Biochemist: A tyrosine sits beside an arginine on a helix of our target, the TonB C-terminal domain-containing protein from Vibrio sp. HA2012. Facing it is a helical minibinder of 86 residues.

The target sequence is: MRPNLDTSPHNLNNRIHMKARITTPLILLCSSIAYADTTPDPVKIQRYMAVYNQIIDRKLDDVSAFKGNACELTVYLTREGHVEYVDMENQGELCRKAFNAVWSINRFPLPADWKIARELTKFRETIRP

The starting binder is: SEEEFERRREIFEKLAEEYLDPETVEKYADYFEVADEVVEKMLEEAEDEDEREEIYEFYLDLRFSIVRRGLDEEEYEEFMARFAEQ

Predicted starting complex, target first:
């Protein structure tokens, strides 16, 4: 499906947002880790992102009415994991629901290792029902 | 290994019940359920035993990250120490 992957912003960092489909082929090279030798453990960050995605999805509940729509949020956390700020891609109803869900969650788990946690205090989440 | 992980998870659960009051345990129950769901899927998709071991270590790290928010610094240090004893 040509336009899908191209419009699914490969400008997303290719390790985080293109979960199951891209993540699997991304490891093709095995060199992702070598590529991040000086960077915090990117696999652990990806795993935490998967948890955050599920926490948000669970709070959103039923969004089937928004099938075909998308919303991208940028979420900012304090060092304690409390939601500090949320930026919405758009003002659509799906984004408003996602915005409210994130604030309702209020706190996200952060790893104790500050080098990893620091990378998670600002994250992007795409909701595409 | 799965057996070692399950043993450590059981120890964690027992300690968590000792340190967190029932209201706090209920508050974080959803996070533990999400953690279980995500990790189960990760394990199903894991390519080899090395990846599975990494996922088990991640799972424990995630559980500690969740419970840490329900404990003060002294409680958390004691929790960690008691967990390490077993």
């Amino acid at each position: 499906m040509r336009p899908n992957l191209d419009t699914s912003p490969h400008n997303l960092n290719n390790r985080i947002h293109m979960k199951a489909r891209i993540t699997t082929p991304l490891i093709l090279l095995c060199s992702s880790i070598a590529y991040a030798d000086t960077t915090p453990d990117p696999v652990k960050i990806q795993r935490y992102m998967a948890v955050y995605n599920q926490i948000i999805d669970r709070k959103l509940d039923d969004v089937s009415a928004f099938k075909g729509n998308a919303c991208e949020l940028t979420v900012y956390l304090t060092r304690e994991g409390h939601v500090e700020y949320v930026d919405m891609e758009n003002q659509g109803e799906l984004c408003r629901k996602a915005f409210n869900a994130v604030w309702s969650i209020n706190r996200f788990p952060l790893p104790a290792d500050w080098k990893i946690a620091r990378e998670l205090t600002k994250f992007r989440e795409t909701i595409r029902p | 290994s799965e057996e070692e992980f399950e043993r450590r998870r059981e120890i964690f659960e027992k300690l968590a019940e000792e340190y967190l009051d029932p209201e706090t345990v209920e508050k974080y129950a959803d996070y533990f359920e999400v953690a279980d769901e995500v990790v189960e899927k990760m394990l199903e998709e894991a390519e080899d035993e090395d990846e599975r071991e990494e996922i088990y270590e991640f799972y424990l790290d995630l559980r500690f990250s969740i419970v840490r928010r329900g404990l003060d610094e002294e409680e958390y240090e004691e929790f960690m120490a008691r967990f390490a004893e077993q």

How do they fit together?

Structural biologist: The binder's second and third helices cover that tyrosine, target Y48, and the nearby V51 and I55, while acidic binder residues pair with target R47 and R58. All structures and outcomes here come from computation, and none has been measured. Each candidate is built from and compared with the reference, the best design so far.

Biochemist: What happens with E37→D and F58→Y in the binder?

Structural biologist: They are predicted to be severely damaging. In the reference, E37 on helix 2 reaches target Q54 and R58, and F58 on helix 3 rests against target R47, Y48 and V51. The candidate cannot be placed reliably, and neither the shorter acid nor the added hydroxyl can be singled out.

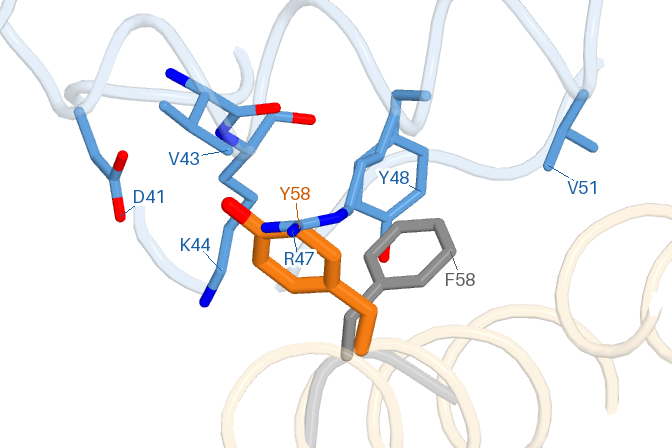
F58→Y laid onto the reference pose, with the old side chain gray, the new one orange and target residues, including R47, Y48 and V51, blue. Only one of the repeated predictions is pictured each time, with dashes for its possible hydrogen bonds; the discussion ignores those that don't recur across predictions.

Biochemist: And V34→I, on helix 2?

Structural biologist: Predicted affinity is higher, and this becomes the reference. Both side chains touch target Q54, I55 and R58. Isoleucine keeps valine's branched shape and adds a carbon, so it probably fills the same space more snugly.

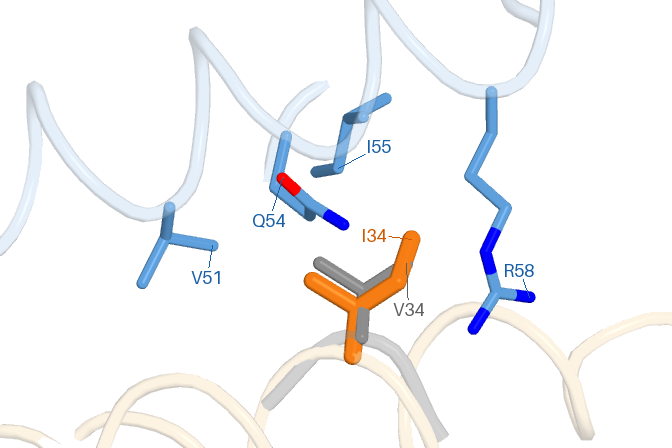
V34→I beside target V51, Q54, I55 and R58.

Biochemist: What about the binder's own I55→S, with R68→P?

Structural biologist: That is predicted to be very harmful, and no dependable binding arrangement emerges. Binder I55 only grazes target R47, and R68 has no lasting partner. Proline may disrupt helix 3, and serine may weaken the binder's own packing, but their effects are not separated.

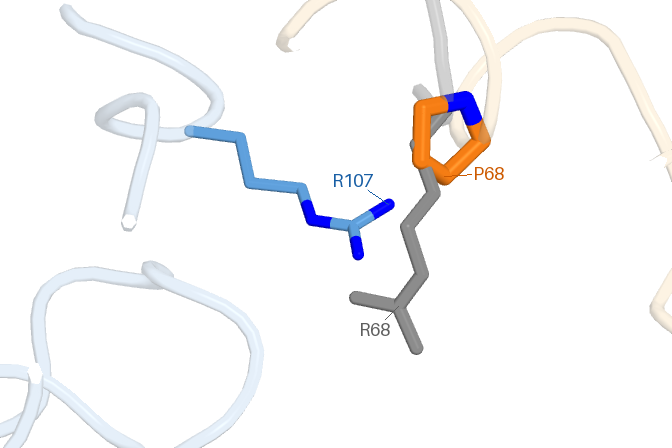
R68→P laid onto the reference pose, near target R107.

Biochemist: How does L62→M on helix 3 fare?

Structural biologist: Predicted affinity is much lower. Either residue meets target Y48, V51 and P109, so the contacts alone do not explain it. Perhaps branched leucine fits this hydrophobic patch better than the longer, more flexible methionine.

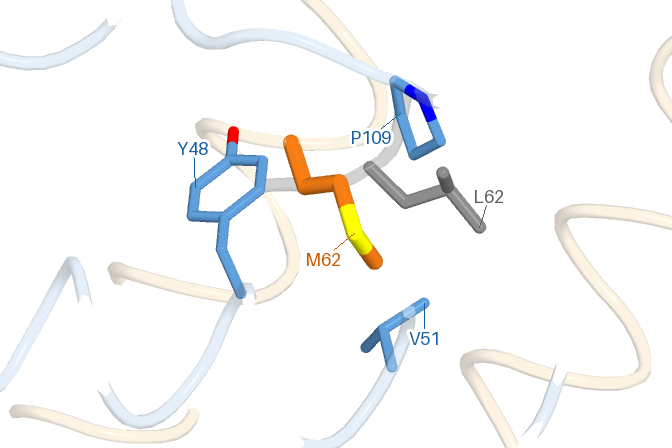
L62→M among target Y48, V51 and P109.

Biochemist: Suppose D30→E comes with F58→M.

Structural biologist: The pair is predicted to be strongly damaging. Methionine keeps target R47 and Y48 but loses V51. Position 30, on helix 2, gives up its faint touch on target R58, and binder E33 loses its salt bridge there. New contacts from binder I55 and R69 apparently do not compensate.

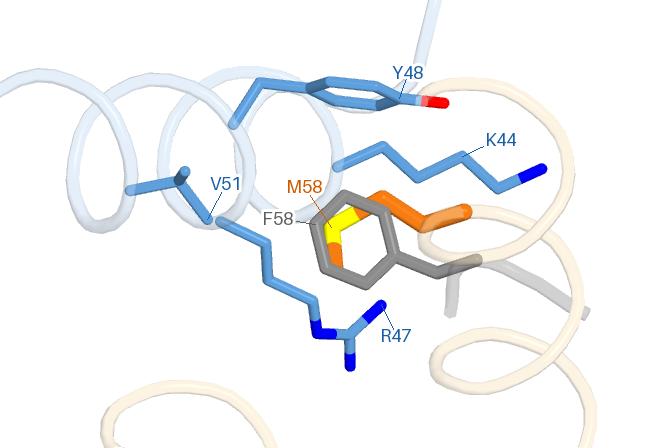
F58→M near target K44, R47, Y48 and V51.

Biochemist: What do M42→F and R69→E do?

Structural biologist: They are predicted to be advantageous, and both carry forward. On helix 2, phenylalanine keeps methionine's contact with target R47 and adds A50. On helix 3, an arginine lying against target R107 becomes a glutamate that forms a salt bridge with it. In the shifted pose, binder Y31 also reaches target P109, and binder D61 leans on target K44. Broader packing and complementary charge could both contribute.

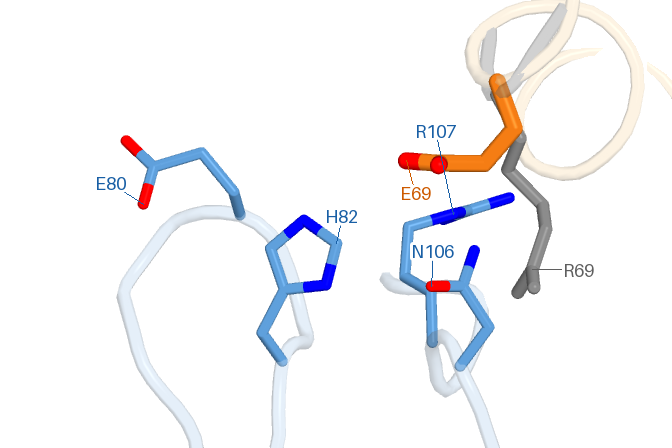
R69→E near target H82, N106 and R107, with the old binder laid onto the new pose.

Biochemist: And E57→D, on helix 3?

Structural biologist: It is predicted to be harmless, with no real gain, so the reference stands. Neither acid holds a steady contact with the target, which may be why length matters little.

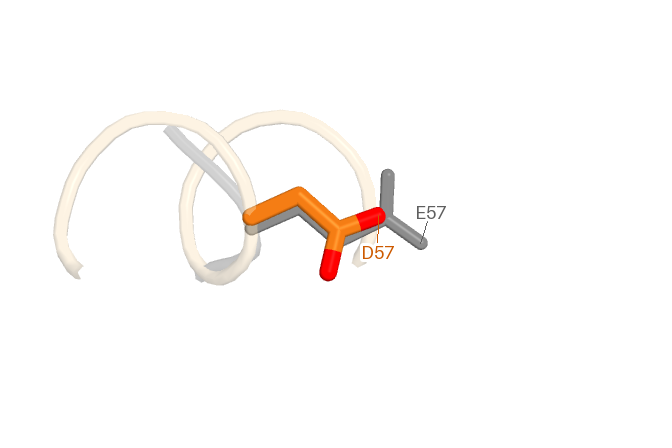
E57→D, with no target residue close enough to draw.

Biochemist: What if E57→D is combined with F58→E?

Structural biologist: Predicted affinity is far lower. Since E57→D alone is tolerated, the likely cause is position 58. Glutamate forms a salt bridge with target R47 and touches K44 and Y48, but that seems a poor exchange for an aromatic ring. Binder D61 also loses its bridge to target K44, and binder E54 approaches the like charge of target D41.

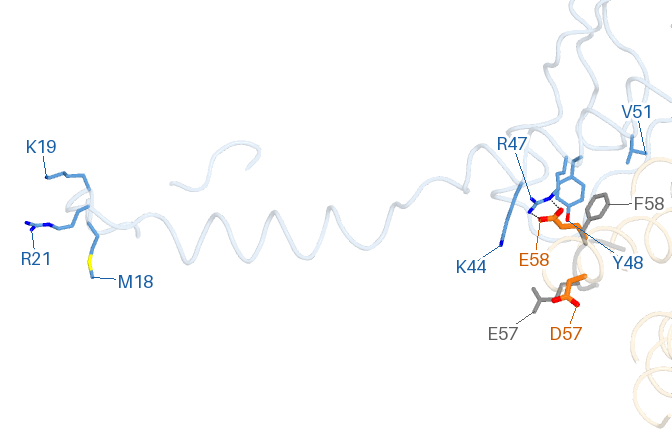
F58→E and E57→D near target K44, R47, Y48 and V51.

Biochemist: How about E3→D with E40→D?

Structural biologist: These are predicted to be tolerated, changing little, and are not kept. The positions, on helices 1 and 2, retain their charge and have no regular target partner before or after.

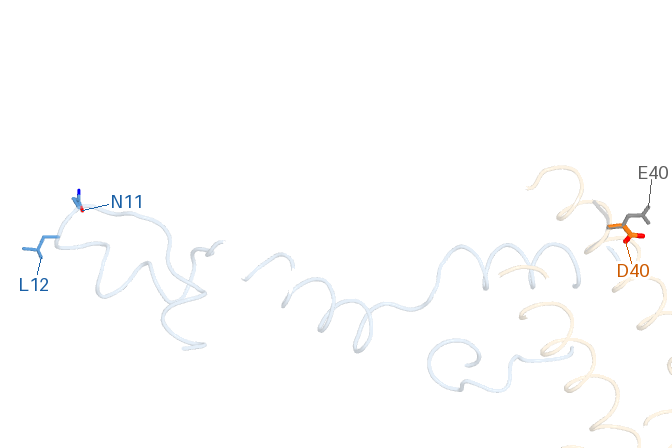
E40→D near target N11 and L12.

Biochemist: What comes of Y31→Q and F42→Y, both on helix 2?

Structural biologist: Together they are predicted to be helpful, giving a new reference with a different pose. Glutamine preserves the contact with target I55 and the hydrogen bond to the R107 backbone, but loses the ring's packing against R107 and P109. Y42 stays on target R47 and leaves A50. Those losses do not explain the gain, which may come from the new seating.

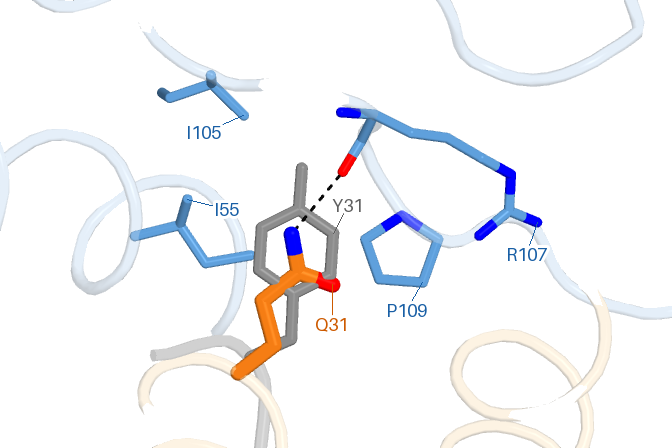
Y31→Q near target I55, I105, R107 and P109, with the old binder laid onto the new pose.

Biochemist: And F58→M by itself?

Structural biologist: Predicted affinity is lower. Methionine still touches target R47 and Y48, but the binder moves, separating its Y28 from target N106 and its D61 from target K44. Phenylalanine's flat, nonpolar ring may help hold the surrounding interface in place.

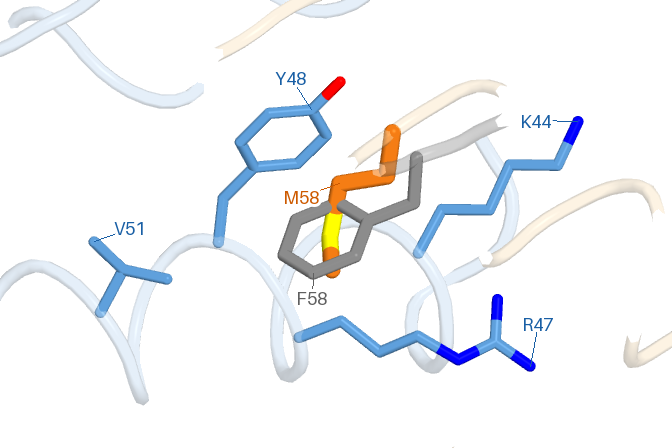
F58→M beside target K44, R47, Y48 and V51.

Biochemist: What about E54→D with E57→D?

Structural biologist: Predicted affinity is about level, so neither is adopted. On helix 3, the shorter D54 still pairs with target R47, while position 57 stops brushing target K44. Salt bridges from binder E51 to target R47 and binder D61 to target K44 disappear, suggesting that neither is essential.

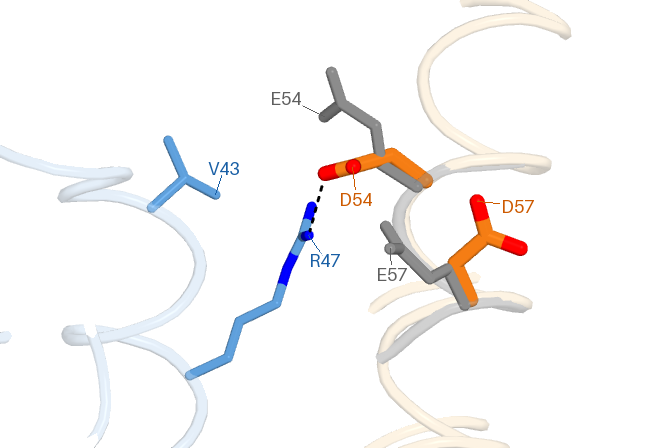
E54→D and E57→D near target V43 and R47.

Biochemist: How do I34→T and E69→N compare?

Structural biologist: They are predicted to be tolerated, in a different pose, and the reference stays. Threonine retains target V51, Q54 and I55 but loses R58. Asparagine trades the salt bridge with target R107 for hydrogen bonds to that residue and the target's F108 backbone. Neutral polar contacts may therefore substitute for the charge pair.

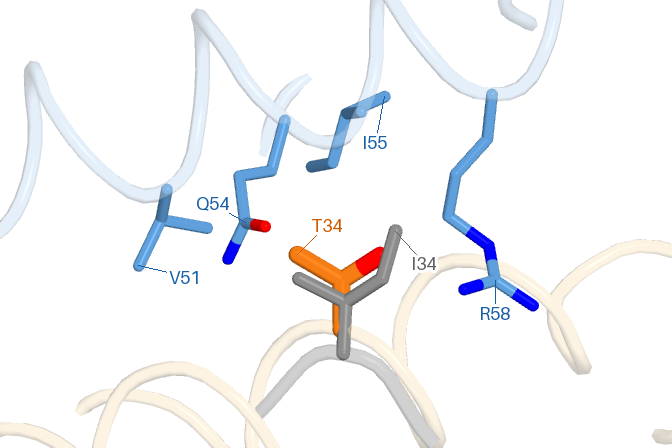
I34→T beside target V51, Q54, I55 and R58.

Biochemist: What does a candidate with Y42→F and F58→M give?

Structural biologist: Predicted affinity is much lower. F42 touches target A50 as well as R47, and M58 stays against target R47 and Y48. As the pose shifts, however, binder D61 parts from target K44, and the backbone of binder L62 loses its hydrogen bond to target Y48. The drop is larger than with F58→M alone, which suggests that the hydroxyl at position 42 is useful, at least in this combination.

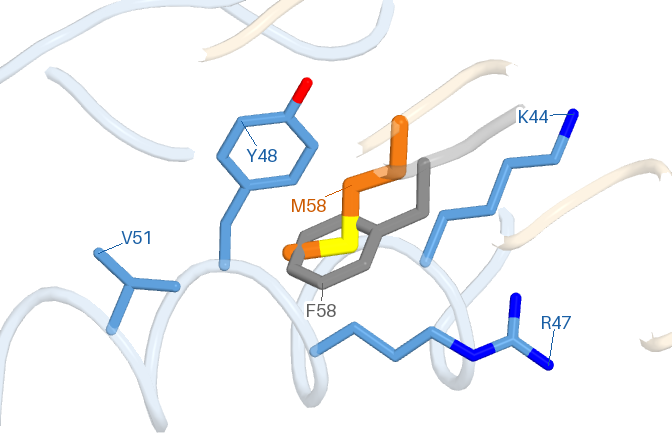
F58→M among target K44, R47, Y48 and V51.

Biochemist: And D61→W with S65→D, on helix 3?

Structural biologist: That combination is predicted to be highly damaging. D61 bridges to target K44, touches P111 and hydrogen bonds to Y48 and the A112 backbone, whereas tryptophan merely skims Y48. In the altered pose, D65 gains a hydrogen bond to target Y48 but loses the bonds that serine's side chain makes to target R107 and the L110 backbone. Either edit could be upsetting this polar network.

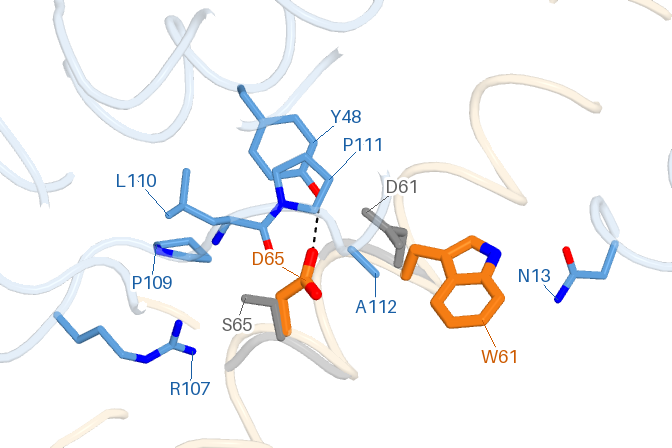
S65→D and D61→W near target Y48, R107, P109, L110, P111 and A112, with the old binder laid onto the new pose.

Biochemist: How about Y28→L with F58→Y?

Structural biologist: They are predicted to be very harmful. On helix 2, leucine loses the contact that Y28 makes with target N106. Y58 still lies against target R47 and Y48 and adds a hydrogen bond to the R47 backbone, but the binder sits differently. Accommodating the hydroxyl may cost more than that bond returns. Both candidates with F58→Y fare badly, although each carries another edit, so the blame remains uncertain.

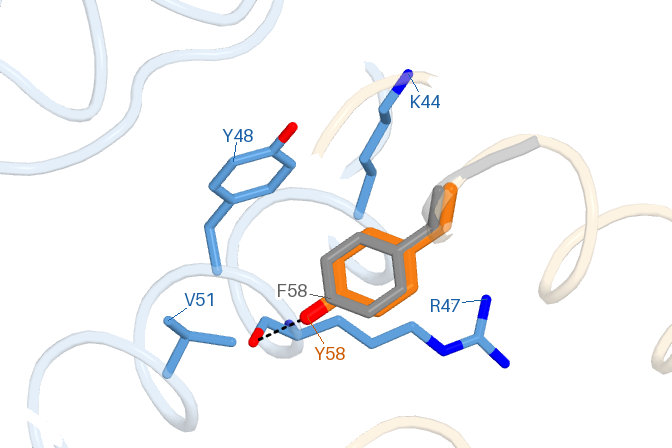
F58→Y near target K44, R47, Y48 and V51, with the old binder laid onto the new pose.

Biochemist: What happens with T24→Y and Q31→Y, on helix 2?

Structural biologist: Predicted affinity is essentially unchanged, and neither edit is kept. Y24 hydrogen bonds to target R107, where threonine has no steady partner, and Y31 adds target P109 to glutamine's contacts. The backbone of binder I66 also bonds to target R107. Meanwhile, binder K27 and Y28 leave target N106, and binder D61 stops leaning on target K44, so gains and losses may cancel.

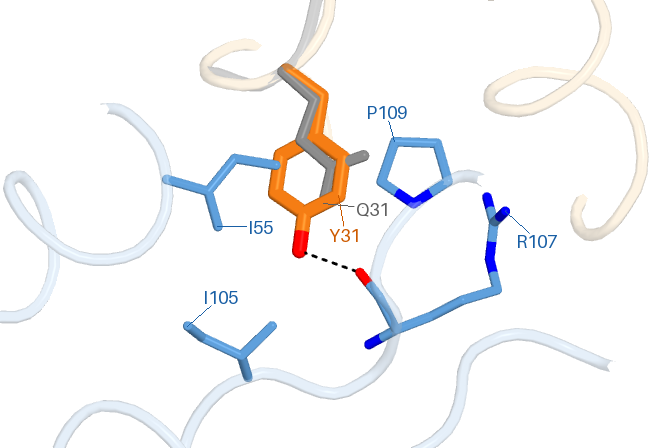
Q31→Y near target I55, I105, R107 and P109, with the old binder laid onto the new pose.

Biochemist: And Y19→F with D72→S?

Structural biologist: The pair is predicted to be harmless but brings no gain, so the reference holds. Position 19 is on helix 1 and position 72 is in a loop. Neither engages the target consistently before or after, which probably explains why the hydroxyl and the charge can be spared.

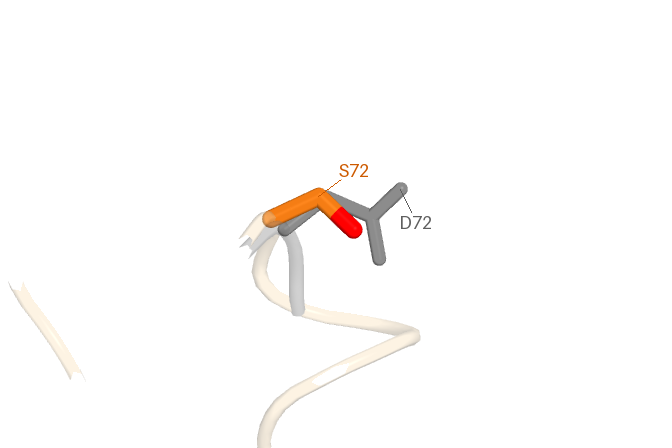
D72→S, with no target residue near enough to appear.

Biochemist: What does E57→D do alone in the current reference?

Structural biologist: It is predicted to be tolerated, with no advantage, and is not adopted. Glutamate only brushes target K44, and the shorter aspartate has no lasting contact. That light touch appears to contribute little.

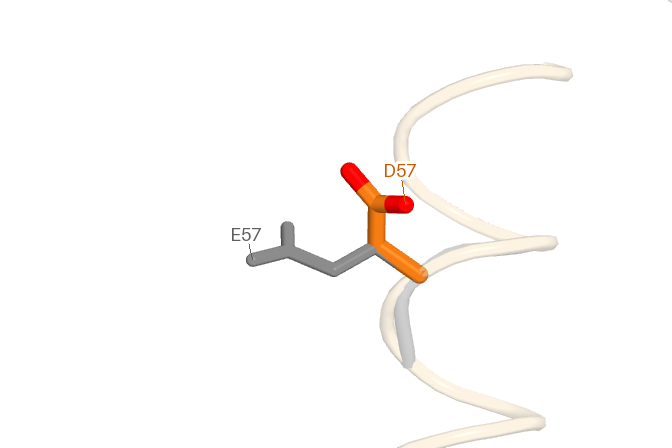
E57→D with the old binder laid onto the new pose, and no target residue close enough to draw.

Biochemist: Which design comes out best overall?

Structural biologist: It is the reference established by Y31→Q and F42→Y. Relative to the start, it carries Y31→Q, V34→I, M42→Y and R69→E. Its predicted affinity is far higher, and its interface is modelled with confidence.

The final binder is: SEEEFERRREIFEKLAEEYLDPETVEKYADQFEIADEVVEKYLEEAEDEDEREEIYEFYLDLRFSIVREGLDEEEYEEFMARFAEQ

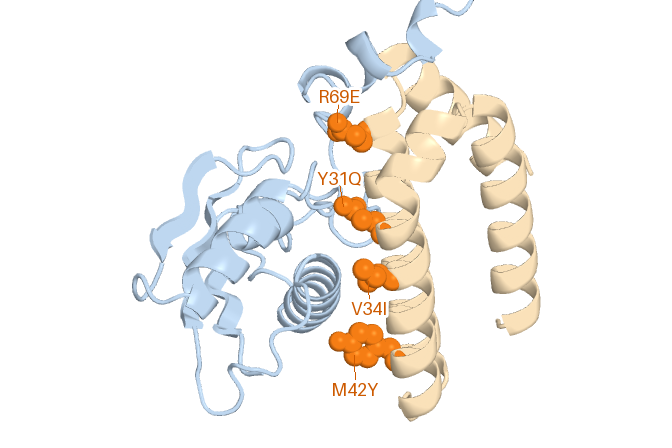
The whole final complex, with the target pale blue, the binder pale orange and the side chains that differ from the start as orange spheres.

Biochemist: So what does this target want from a binder?

Structural biologist: The predictions favor a closely fitted hydrophobic center on helices 2 and 3. That means phenylalanine at binder position 58 against target R47 and Y48, leucine at 62 against target Y48, V51 and P109, and a branched residue at 34 over target V51, Q54 and I55, with isoleucine preferred to valine.

Around that center, they favor acids facing the target's basic residues: binder D30, E33 and E37 toward target R58, and binder E51 and E54 toward target R47. Small polar residues, binder D61 and S65, tie helix 3 to target Y48 and the loop from R107 to A112. Glutamate at binder 69, or perhaps asparagine, suits target R107. Glutamine at 31 bonds to that residue's backbone, and tyrosine at 42 covers target R47, although the evidence for these three positions comes from paired edits.

The predictions argue against methionine at binder 58 or 62, and probably against a charge or hydroxyl at 58. They also disfavor tryptophan at 61 combined with aspartate at 65, and serine at 55 combined with proline at 68. Conservative edits away from the contact surface are predicted to change little.